# Side-chain swaps in a nanobody against an Aurantiacibacter DUF3617 protein

The target was a DUF3617 domain-containing protein from Aurantiacibacter.

Target sequence: MDERVLIARADTLPRPQPGLYRTTNTLVSFAMADPGPADEAFARENLRTGIESQGEHCITAAQAARGYRPMLEAMNEDQCRFDRFDVDGERAAAEIDCGQQGAATMQIAMTMTARATSSRMESRVVQTGPDVPGQRLELVRLTESERIGECPAPAPPQAAAPG

Starting nanobody, numbered sequentially along the chain: QVQLVEYGGGSVQAGGYLRLSCVASGSTISSLGVGWYRQAPGKERELVASISSDGSTNYADSVKGRFTISRDNAKNTVYLQMNSLKPEDTAVYYCAALDVSKLVLFYWGQGTQVTVSS

In silico complex, binder last:
């Protein structure tokens, strides 16, 4: 799908209000087809420690004005492309094909609800092929963001050390 | 693309020692989960040791107390120290990495042969 079409559709989503946001990432589910016990344990431990997180970040007025464009630009890079991207009001849905990753293929189905002070994105990732233990794995990741206040004032510029 | 290359395989007598190295390029090893797998002829590939990005380690029961996995971030390398080797440890050893930052990608090295004779 053409990047300009993606951006035009993304621009119809409600933009986030500037402010301080808390973002939480959760591993909702994980499954492998016909896994050995060690393969499942290896993947589960790394998925848990690598996906599950909580952090805070500031969205400035300039960043808010760009809406979700930066996210689409990053995802449309390299070997991933959008096969579908639909926006209806506060809701978006996408299907993304990331092609060959070694001897595996990766496909992502994403749904999102975007509001002025919150967002919720659910991503279903499926990988298949001989390099994938059990030849197929699937996970569901949930990303939730909520505005929790104002951005902190910028720290004063720090004087150059050997000024 | 992450690339993994194994070093350190070879032939040793039972009771001997080997240290395998898994050198990564294309990504920082500290952001990856890394596992050592082995596959003996006619058998399924099995995980023998792993180290997660936070430093947690795990071992198969068959190698506990004999094998040690470790990471050297400065050299972008994960090691498998194999002590008290037995003939049943004979296998091709593979390094594998899991990069969850890029939506769960598995990367595999080409493998290195370890042969333990009685």
């Amino acid at each position: 799908m053409d990047e300009r079409v993606l951006i035009a559709r993304a621009d119809t989503l409600p933009r986030p209000q500037p402010g301080l946001y808390r973002t939480t990432n959760t591993l909702v589910s994980f499954a492998m087809a016909d896994p050995g016990p060690a393969d499942e344990a290896f993947a589960r431990e790394n998925l848990r420690t690598g996906i599950e997180s909580q952090g805070e970040h500031c969205i400035t007025a300039a960043q808010a004005a760009r809406g979700y464009r930066p996210m689409l630009e990053a995802m449309n890079e390299d070997q991933c492309r959008f096969d579908r991207f639909d926006v209806d009001g506060e809701r978006a849905a996408a299907e993304i094909d990331c092609g060959q990753q070694g001897a595996a293929t990766m496909q992502i189905a994403m749904t999102m609800t975007a509001r002025a002070t919150s967002s919720r994105m659910e991503s279903r990732v499926v990988q298949t092929g001989p390099d994938v233990p059990g030849q197929r794995l699937e996970l569901v990741r949930l990303t939730e963001s909520e505005r929790i206040g104002e951005c902190p004032a910028p720290a004063p510029p720090q004087a150059a050390a050997p000024g | 693309q992450v690339q993994l290359v194994e070093y350190g395989g070879g032939s040793v007598q039972a009771g001997g020692y080997l240290r395998l190295s898994c050198v990564a390029s294309g990504s920082t090893i500290s952001s990856l989960g890394v596992g050592w797998y082995r596959q003996a002829p006619g058998k399924e590939r099995e995980l023998v040791a792993s180290i997660s990005s936070d430093g947690s380690t795990n071992y198969a029961d068959s190698v506990k107390g004999r094998f040690t996995i470790s990471r050297d971030n400065a050299k972008n390398t994960v090691y498998l120290q194999m002590n008290s080797l037995k003939p049943e440890d004979t296998a091709v050893y593979y390094c594998a990495a899991l990069d969850v930052s890029k939506l769960v990608l598995f990367y595999w090295g080409q493998g290195t042969q370890v042969t333990v004779s009685s």

All structures and changes in binding described here were predicted by computation, and none was measured.

## 1. V34W and D54Q

The mutant carrying V34W and D54Q was disfavored by the calculation against the starting nanobody, which remained the template, or best design so far. Val34 in the binder's CDR1 had grazed target Phe42, while Asp54 in CDR2 had rested on target Thr49, near the like-charged Glu45. Glutamine removed that charge, but the mutant could not be placed reliably on the target, so neither swap could be judged separately.

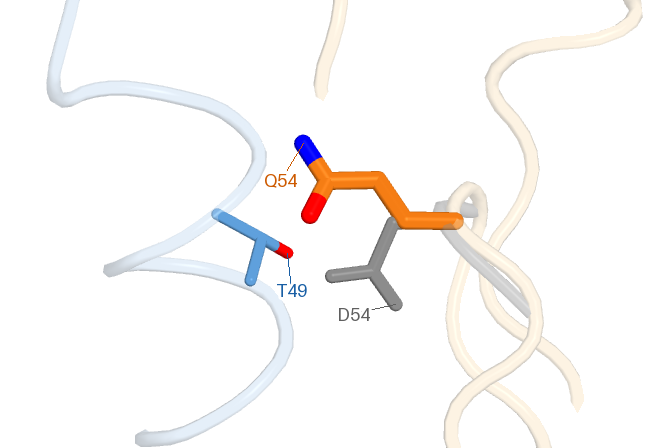
D54Q near target Thr49, overlaid on the template's pose, with the old side chain gray, the new one orange and the target blue. Dashes in these pictures mark polar contacts in a single prediction; some don't hold up in repeat predictions, and the text doesn't count them.

## 2. L32F and V100L

The calculation disfavored L32F with V100L. Binder Leu32 had lightly touched target Asn46, and Val100 in CDR3 had lain against Leu47 and Gly50 of the same target helix. No dependable binding mode emerged. Both swaps added bulk, perhaps more than this helix face could accommodate.

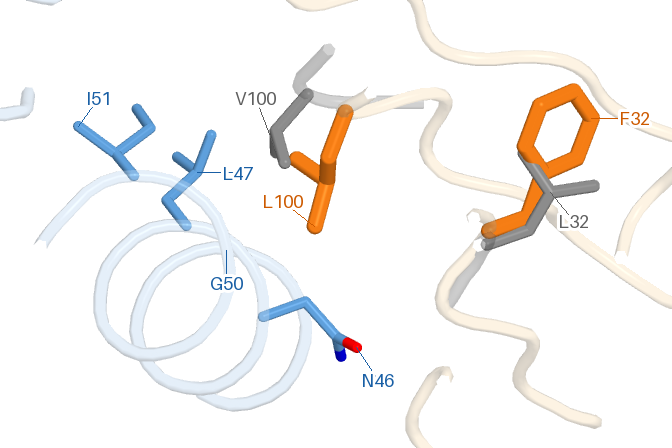
V100L and L32F beside target Asn46, Leu47, Gly50 and Ile51.

## 3. G33L and A96M

Pairing G33L with A96M was disfavored. The binder's small Gly33 and Ala96 had both skimmed target Phe42, with Gly33 also near Asn46. The mutant's position was uncertain, but longer side chains may have taken up room needed by the target's aromatic ring.

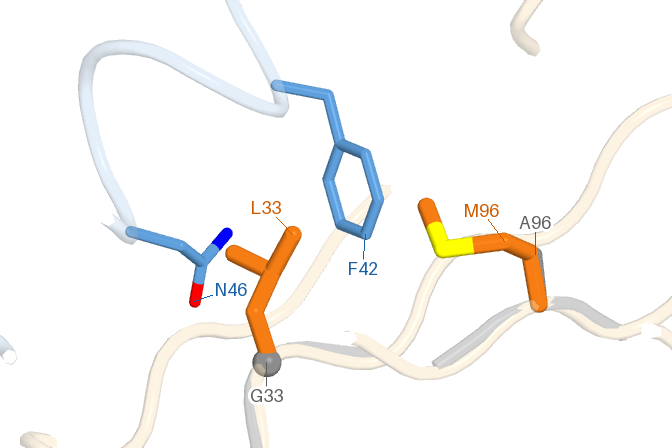
G33L and A96M overlaid on the template's pose, with target Phe42 and Asn46.

## 4. S52I and K102R

The swaps S52I and K102R were neither favored nor disfavored, and the template was kept. Ser52 in CDR2 had brushed target Glu45, Asn46 and Thr49, whereas isoleucine settled against Asn46. Binder Lys102 had lacked a steady partner, and arginine only just reached target Met106. Binder Trp108 also gained contact with target Pro133, yet the added packing brought no clear predicted benefit.

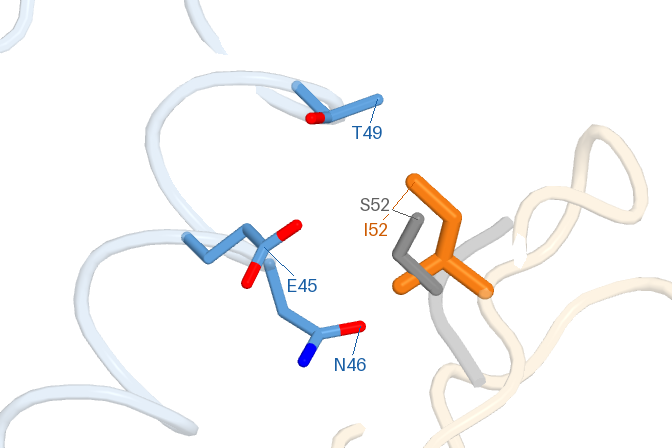
S52I with target Glu45, Asn46 and Thr49.

## 5. S53N and F106W

The calculation favored S53N with F106W, and this mutant became the template. Where binder Ser53 had only grazed the target helix, asparagine made a backbone hydrogen bond with Asn46 and a hydrogen bond to Thr49. In CDR3, Trp106 kept phenylalanine's contacts with target Phe42, Pro133 and Leu137, and its larger ring also reached Ala43 and Val132. Binder Leu98 lost its packing against target Asn46. The new bonds, the wider nonpolar coverage or both could explain the gain.

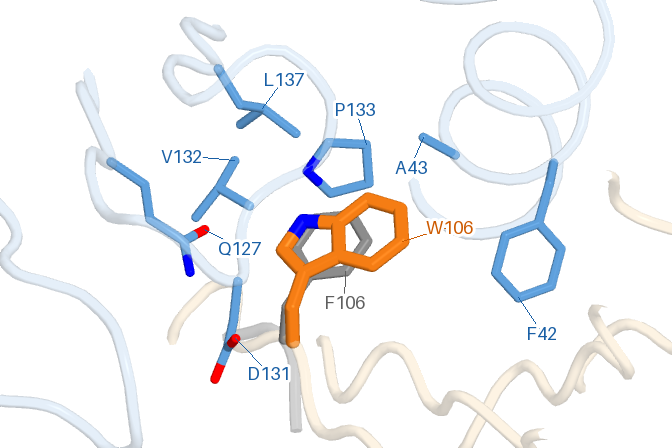
F106W among target Phe42, Ala43, Val132, Pro133 and Leu137.

## 6. A96W and V104N

A96W combined with V104N was disfavored, and both were dropped. Binder Val104 had nestled against target Leu47 and Leu139 and made a backbone hydrogen bond with Gln127. The mutant had no reliable placement. A polar amide probably suited those leucines poorly, and tryptophan at binder position 96 may have crowded target Phe42.

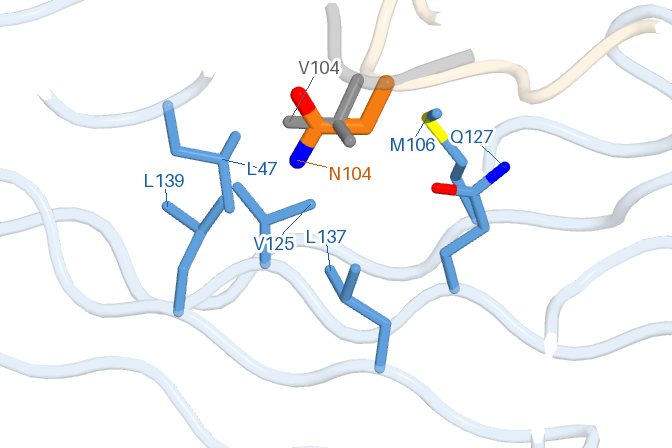
V104N overlaid on the template's pose, near target Leu47, Gln127, Leu137 and Leu139.

## 7. V100T and L105R

V100T and L105R together were strongly favored by the calculation and entered the template. Binder Thr100, similar in shape to valine, preserved the packing on target Leu47 and Gly50. Binder Arg105 still lay against target Gln101, as leucine had, but added hydrogen bonds to that residue and to the backbone of Asp78. Binder Trp106 lost contact with target Ala43. Arginine's reach toward polar partners offered a plausible explanation, although neither swap was tested alone.

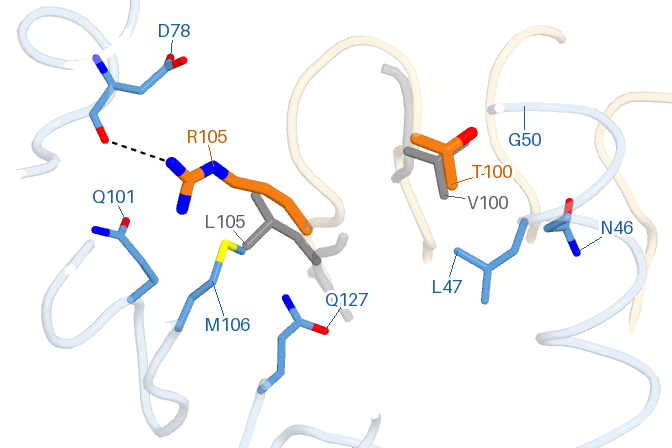
L105R and V100T with target Leu47, Gly50, Asp78 and Gln101.

## 8. G35S and L103I

The mutant bearing G35S and L103I was strongly disfavored. Binder Gly35 had grazed target Phe42, and serine formed a hydrogen bond to Asn46. At binder position 103, isoleucine exchanged target Asp78 and Met106 for Met75, Cys98 and Ile108.

Binder Leu98 and Thr100 gained contacts on the target helix. However, binder Tyr37 and Asn53 lost their hydrogen bonds to target Asp39 and Thr49, and binder Ser50 came away from target Phe42. The local gains seemed to have disturbed the wider fit.

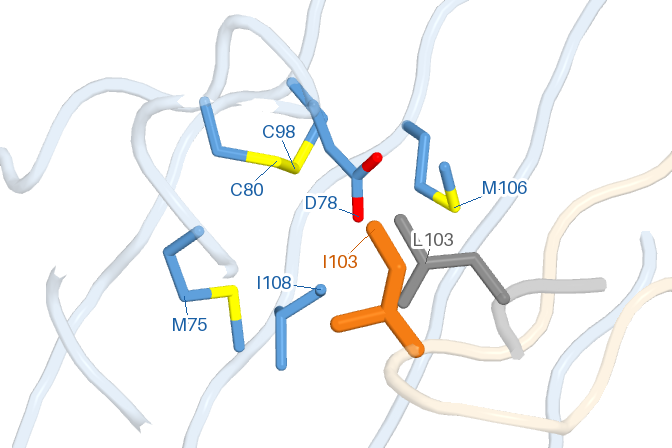
L103I among target Met75, Asp78, Cys98, Met106 and Ile108.

## 9. G35Y and L98F

The calculation heavily disfavored G35Y with L98F. Binder Leu98 had rested against target Phe42, with binder Gly35 at the edge of contact. No trustworthy arrangement was found for the mutant, possibly because the new rings competed for the space that Phe42 occupied.

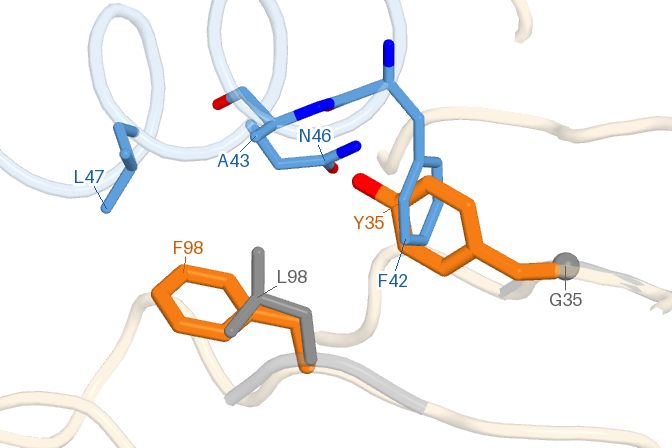
L98F and G35Y overlaid on the template's pose, with target Phe42, Ala43, Asn46 and Leu47.

## 10. S52A and N53P

In CDR2, the swaps S52A and N53P were disfavored. Alanine kept serine's faint contacts with target Glu45 and Asn46, but proline lost asparagine's hydrogen bonds to target Asn46 and Thr49. Binder Leu98 also slipped off target Phe42. Proline restricts the backbone and has no amide hydrogen to donate, which may have made it a poor partner for the helix.

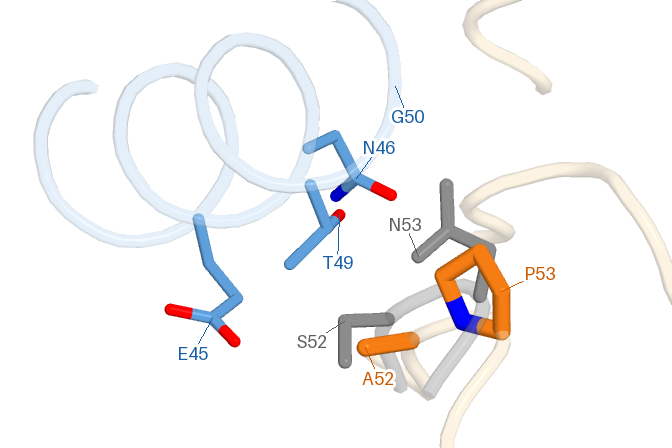
N53P and S52A facing target Glu45, Asn46, Thr49 and Gly50.

## 11. G35S and I51V

G35S paired with I51V was disfavored by the calculation. This time binder Ser35 pressed against target Phe42, and binder Val51 just reached that ring, where isoleucine had made no steady contact. Binder Ser52 gained a hydrogen bond to target Asn46, and binder Asp54 met target Thr49. These gains did not explain the outcome, though every mutant that replaced Gly35 had fared poorly.

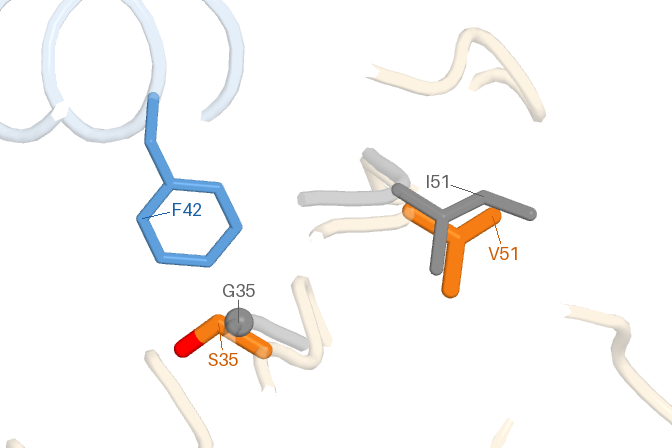
G35S and I51V around target Phe42.

## 12. G33A and K102L

The calculation disfavored G33A with K102L, leaving the template unchanged. Binder Ala33 leaned on target Asn46, which glycine had only skimmed. Binder Lys102 had formed a salt bridge with target Asp78 in this template, and leucine traded it for packing on Met75.

Binder Tyr37 and Ser52 gained contacts, and binder Asp54 no longer lay close to target Glu45. However, the hydrogen bonds from binder Asn53 to target Thr49 and from binder Arg105 to the target's Asp78 backbone disappeared. No single cause stood out.

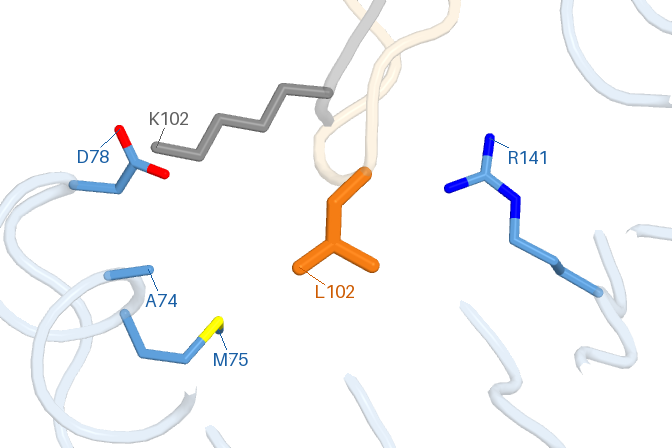
K102L near target Ala74, Met75, Asp78 and Arg141.

## 13. N53I and K102G

N53I with K102G was favored, giving a new template. Binder Ile53 retained the backbone hydrogen bond with target Asn46 and replaced the bond to Thr49 with packing. Binder Gly102 gave up the salt bridge to target Asp78 and merely brushed Arg141, while binder Arg105 lost its bond to the Asp78 backbone.

Elsewhere, framework Arg45 formed a salt bridge with target Asp131, binder Leu103 reached target Gln101, and the backbones of binder Trp106 and target Ala103 became hydrogen bonded. The lysine's salt bridge thus appeared dispensable. Glycine may have let CDR3 settle in a way leucine could not, although Ile53 might equally have supplied the gain.

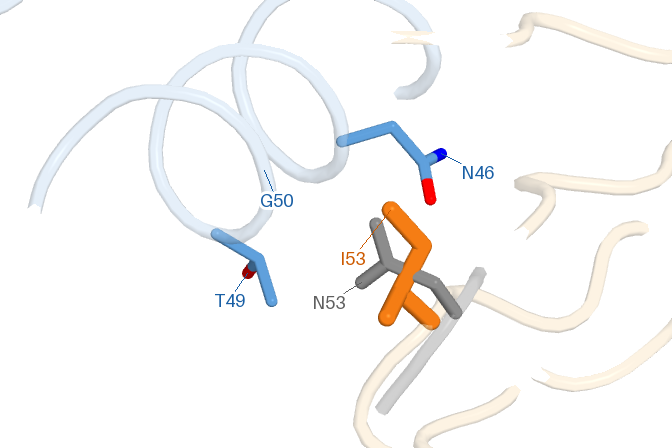
N53I beside target Asn46, Thr49 and Gly50.

## 14. L103F and Y107S

The CDR3 swaps L103F and Y107S were disfavored. Phenylalanine kept leucine's contact with target Met106 but left Asp78 and Gln101 for Met75 and Ile108. Serine lost tyrosine's contact with target Gly102. Binder Arg105 also stopped packing against target Gln101, and binder Trp106 lost its backbone bond to target Ala103, suggesting a looser predicted hold on this target loop.

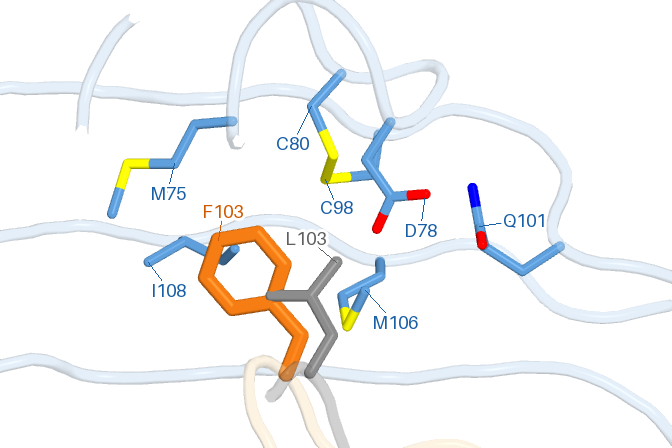
L103F among target Met75, Asp78, Gln101, Met106 and Ile108.

## 15. L98W and W106Y

L98W with W106Y was strongly disfavored by the calculation. Binder Leu98 had rested on target Leu47, and tryptophan also covered Phe42, Ala43, Asn46, Pro133 and Leu137. Binder Tyr106 kept target Pro133 but lost Phe42 and the backbone bond to Ala103. Although binder Tyr37 and Thr100 gained contacts, Ile53 lost its hold on the target helix and Leu103 left target Gln101. The bulky Trp98 may have gained its contacts by displacing other parts of the binder.

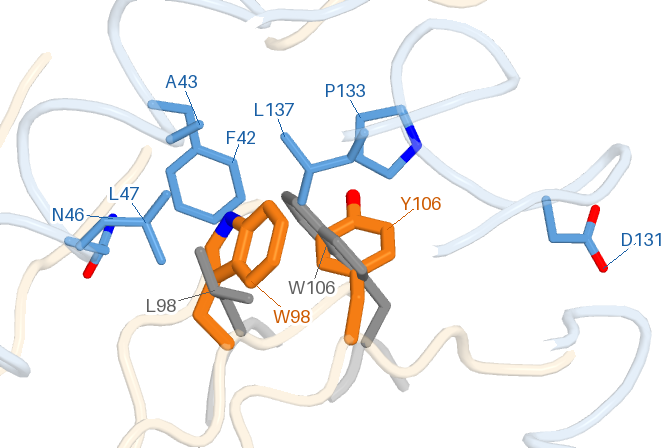
W106Y and L98W with target Phe42, Asn46, Leu47, Pro133 and Leu137.

## What the predictions favored

The best design was mutant 13, strongly favored over the start and modelled with a confident interface. It carried S53I, V100T, K102G, L105R and F106W.

Final sequence: QVQLVEYGGGSVQAGGYLRLSCVASGSTISSLGVGWYRQAPGKERELVASISIDGSTNYADSVKGRFTISRDNAKNTVYLQMNSLKPEDTAVYYCAALDTSGLVRWYWGQGTQVTVSS

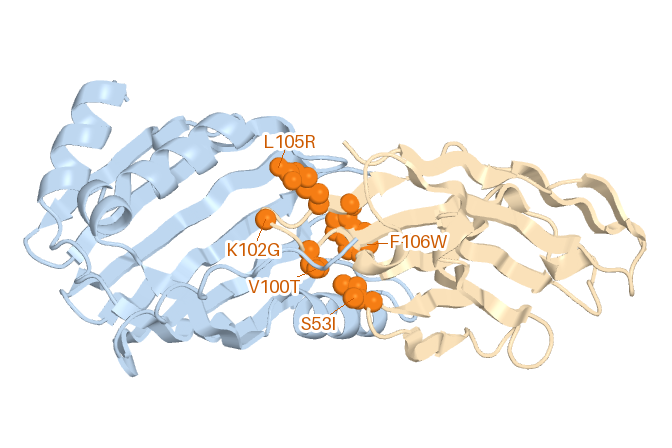
The final complex, with the target pale blue, the binder pale orange and side chains that differ from the start as orange spheres.

The predictions favored a binder that fitted closely along the target helix from Asp39 to Gly50. Binder Leu47, Ser50 and the broad ring of Trp106 surrounded target Phe42, while the moderately sized Leu98, Thr100 and Val104 met target Leu47. Binder position 53 accepted asparagine or isoleucine, both of which made the backbone bond with target Asn46.

Around this core, the favored design offered polar partners. Binder Arg105 ended in a salt bridge with target Asp78 and a hydrogen bond to Gln101. Framework Arg45 and Trp108 engaged target Asp131, binder Tyr37 bonded to target Asp39, and binder Ser56 and Asn58 bonded to target Glu45. Binder Leu103 and Tyr107 supplied packing against the target loop at Gln101 and Gly102.

Because swaps came in pairs, the lessons for single positions remained inferences. The predictions went against mutants that enlarged binder Gly33, Gly35 or Ala96, put an aromatic ring at 98, placed proline at 53 or asparagine at 104, or replaced Leu103. On the whole, they favored leaving room for target Phe42 and adding complementary contacts around it.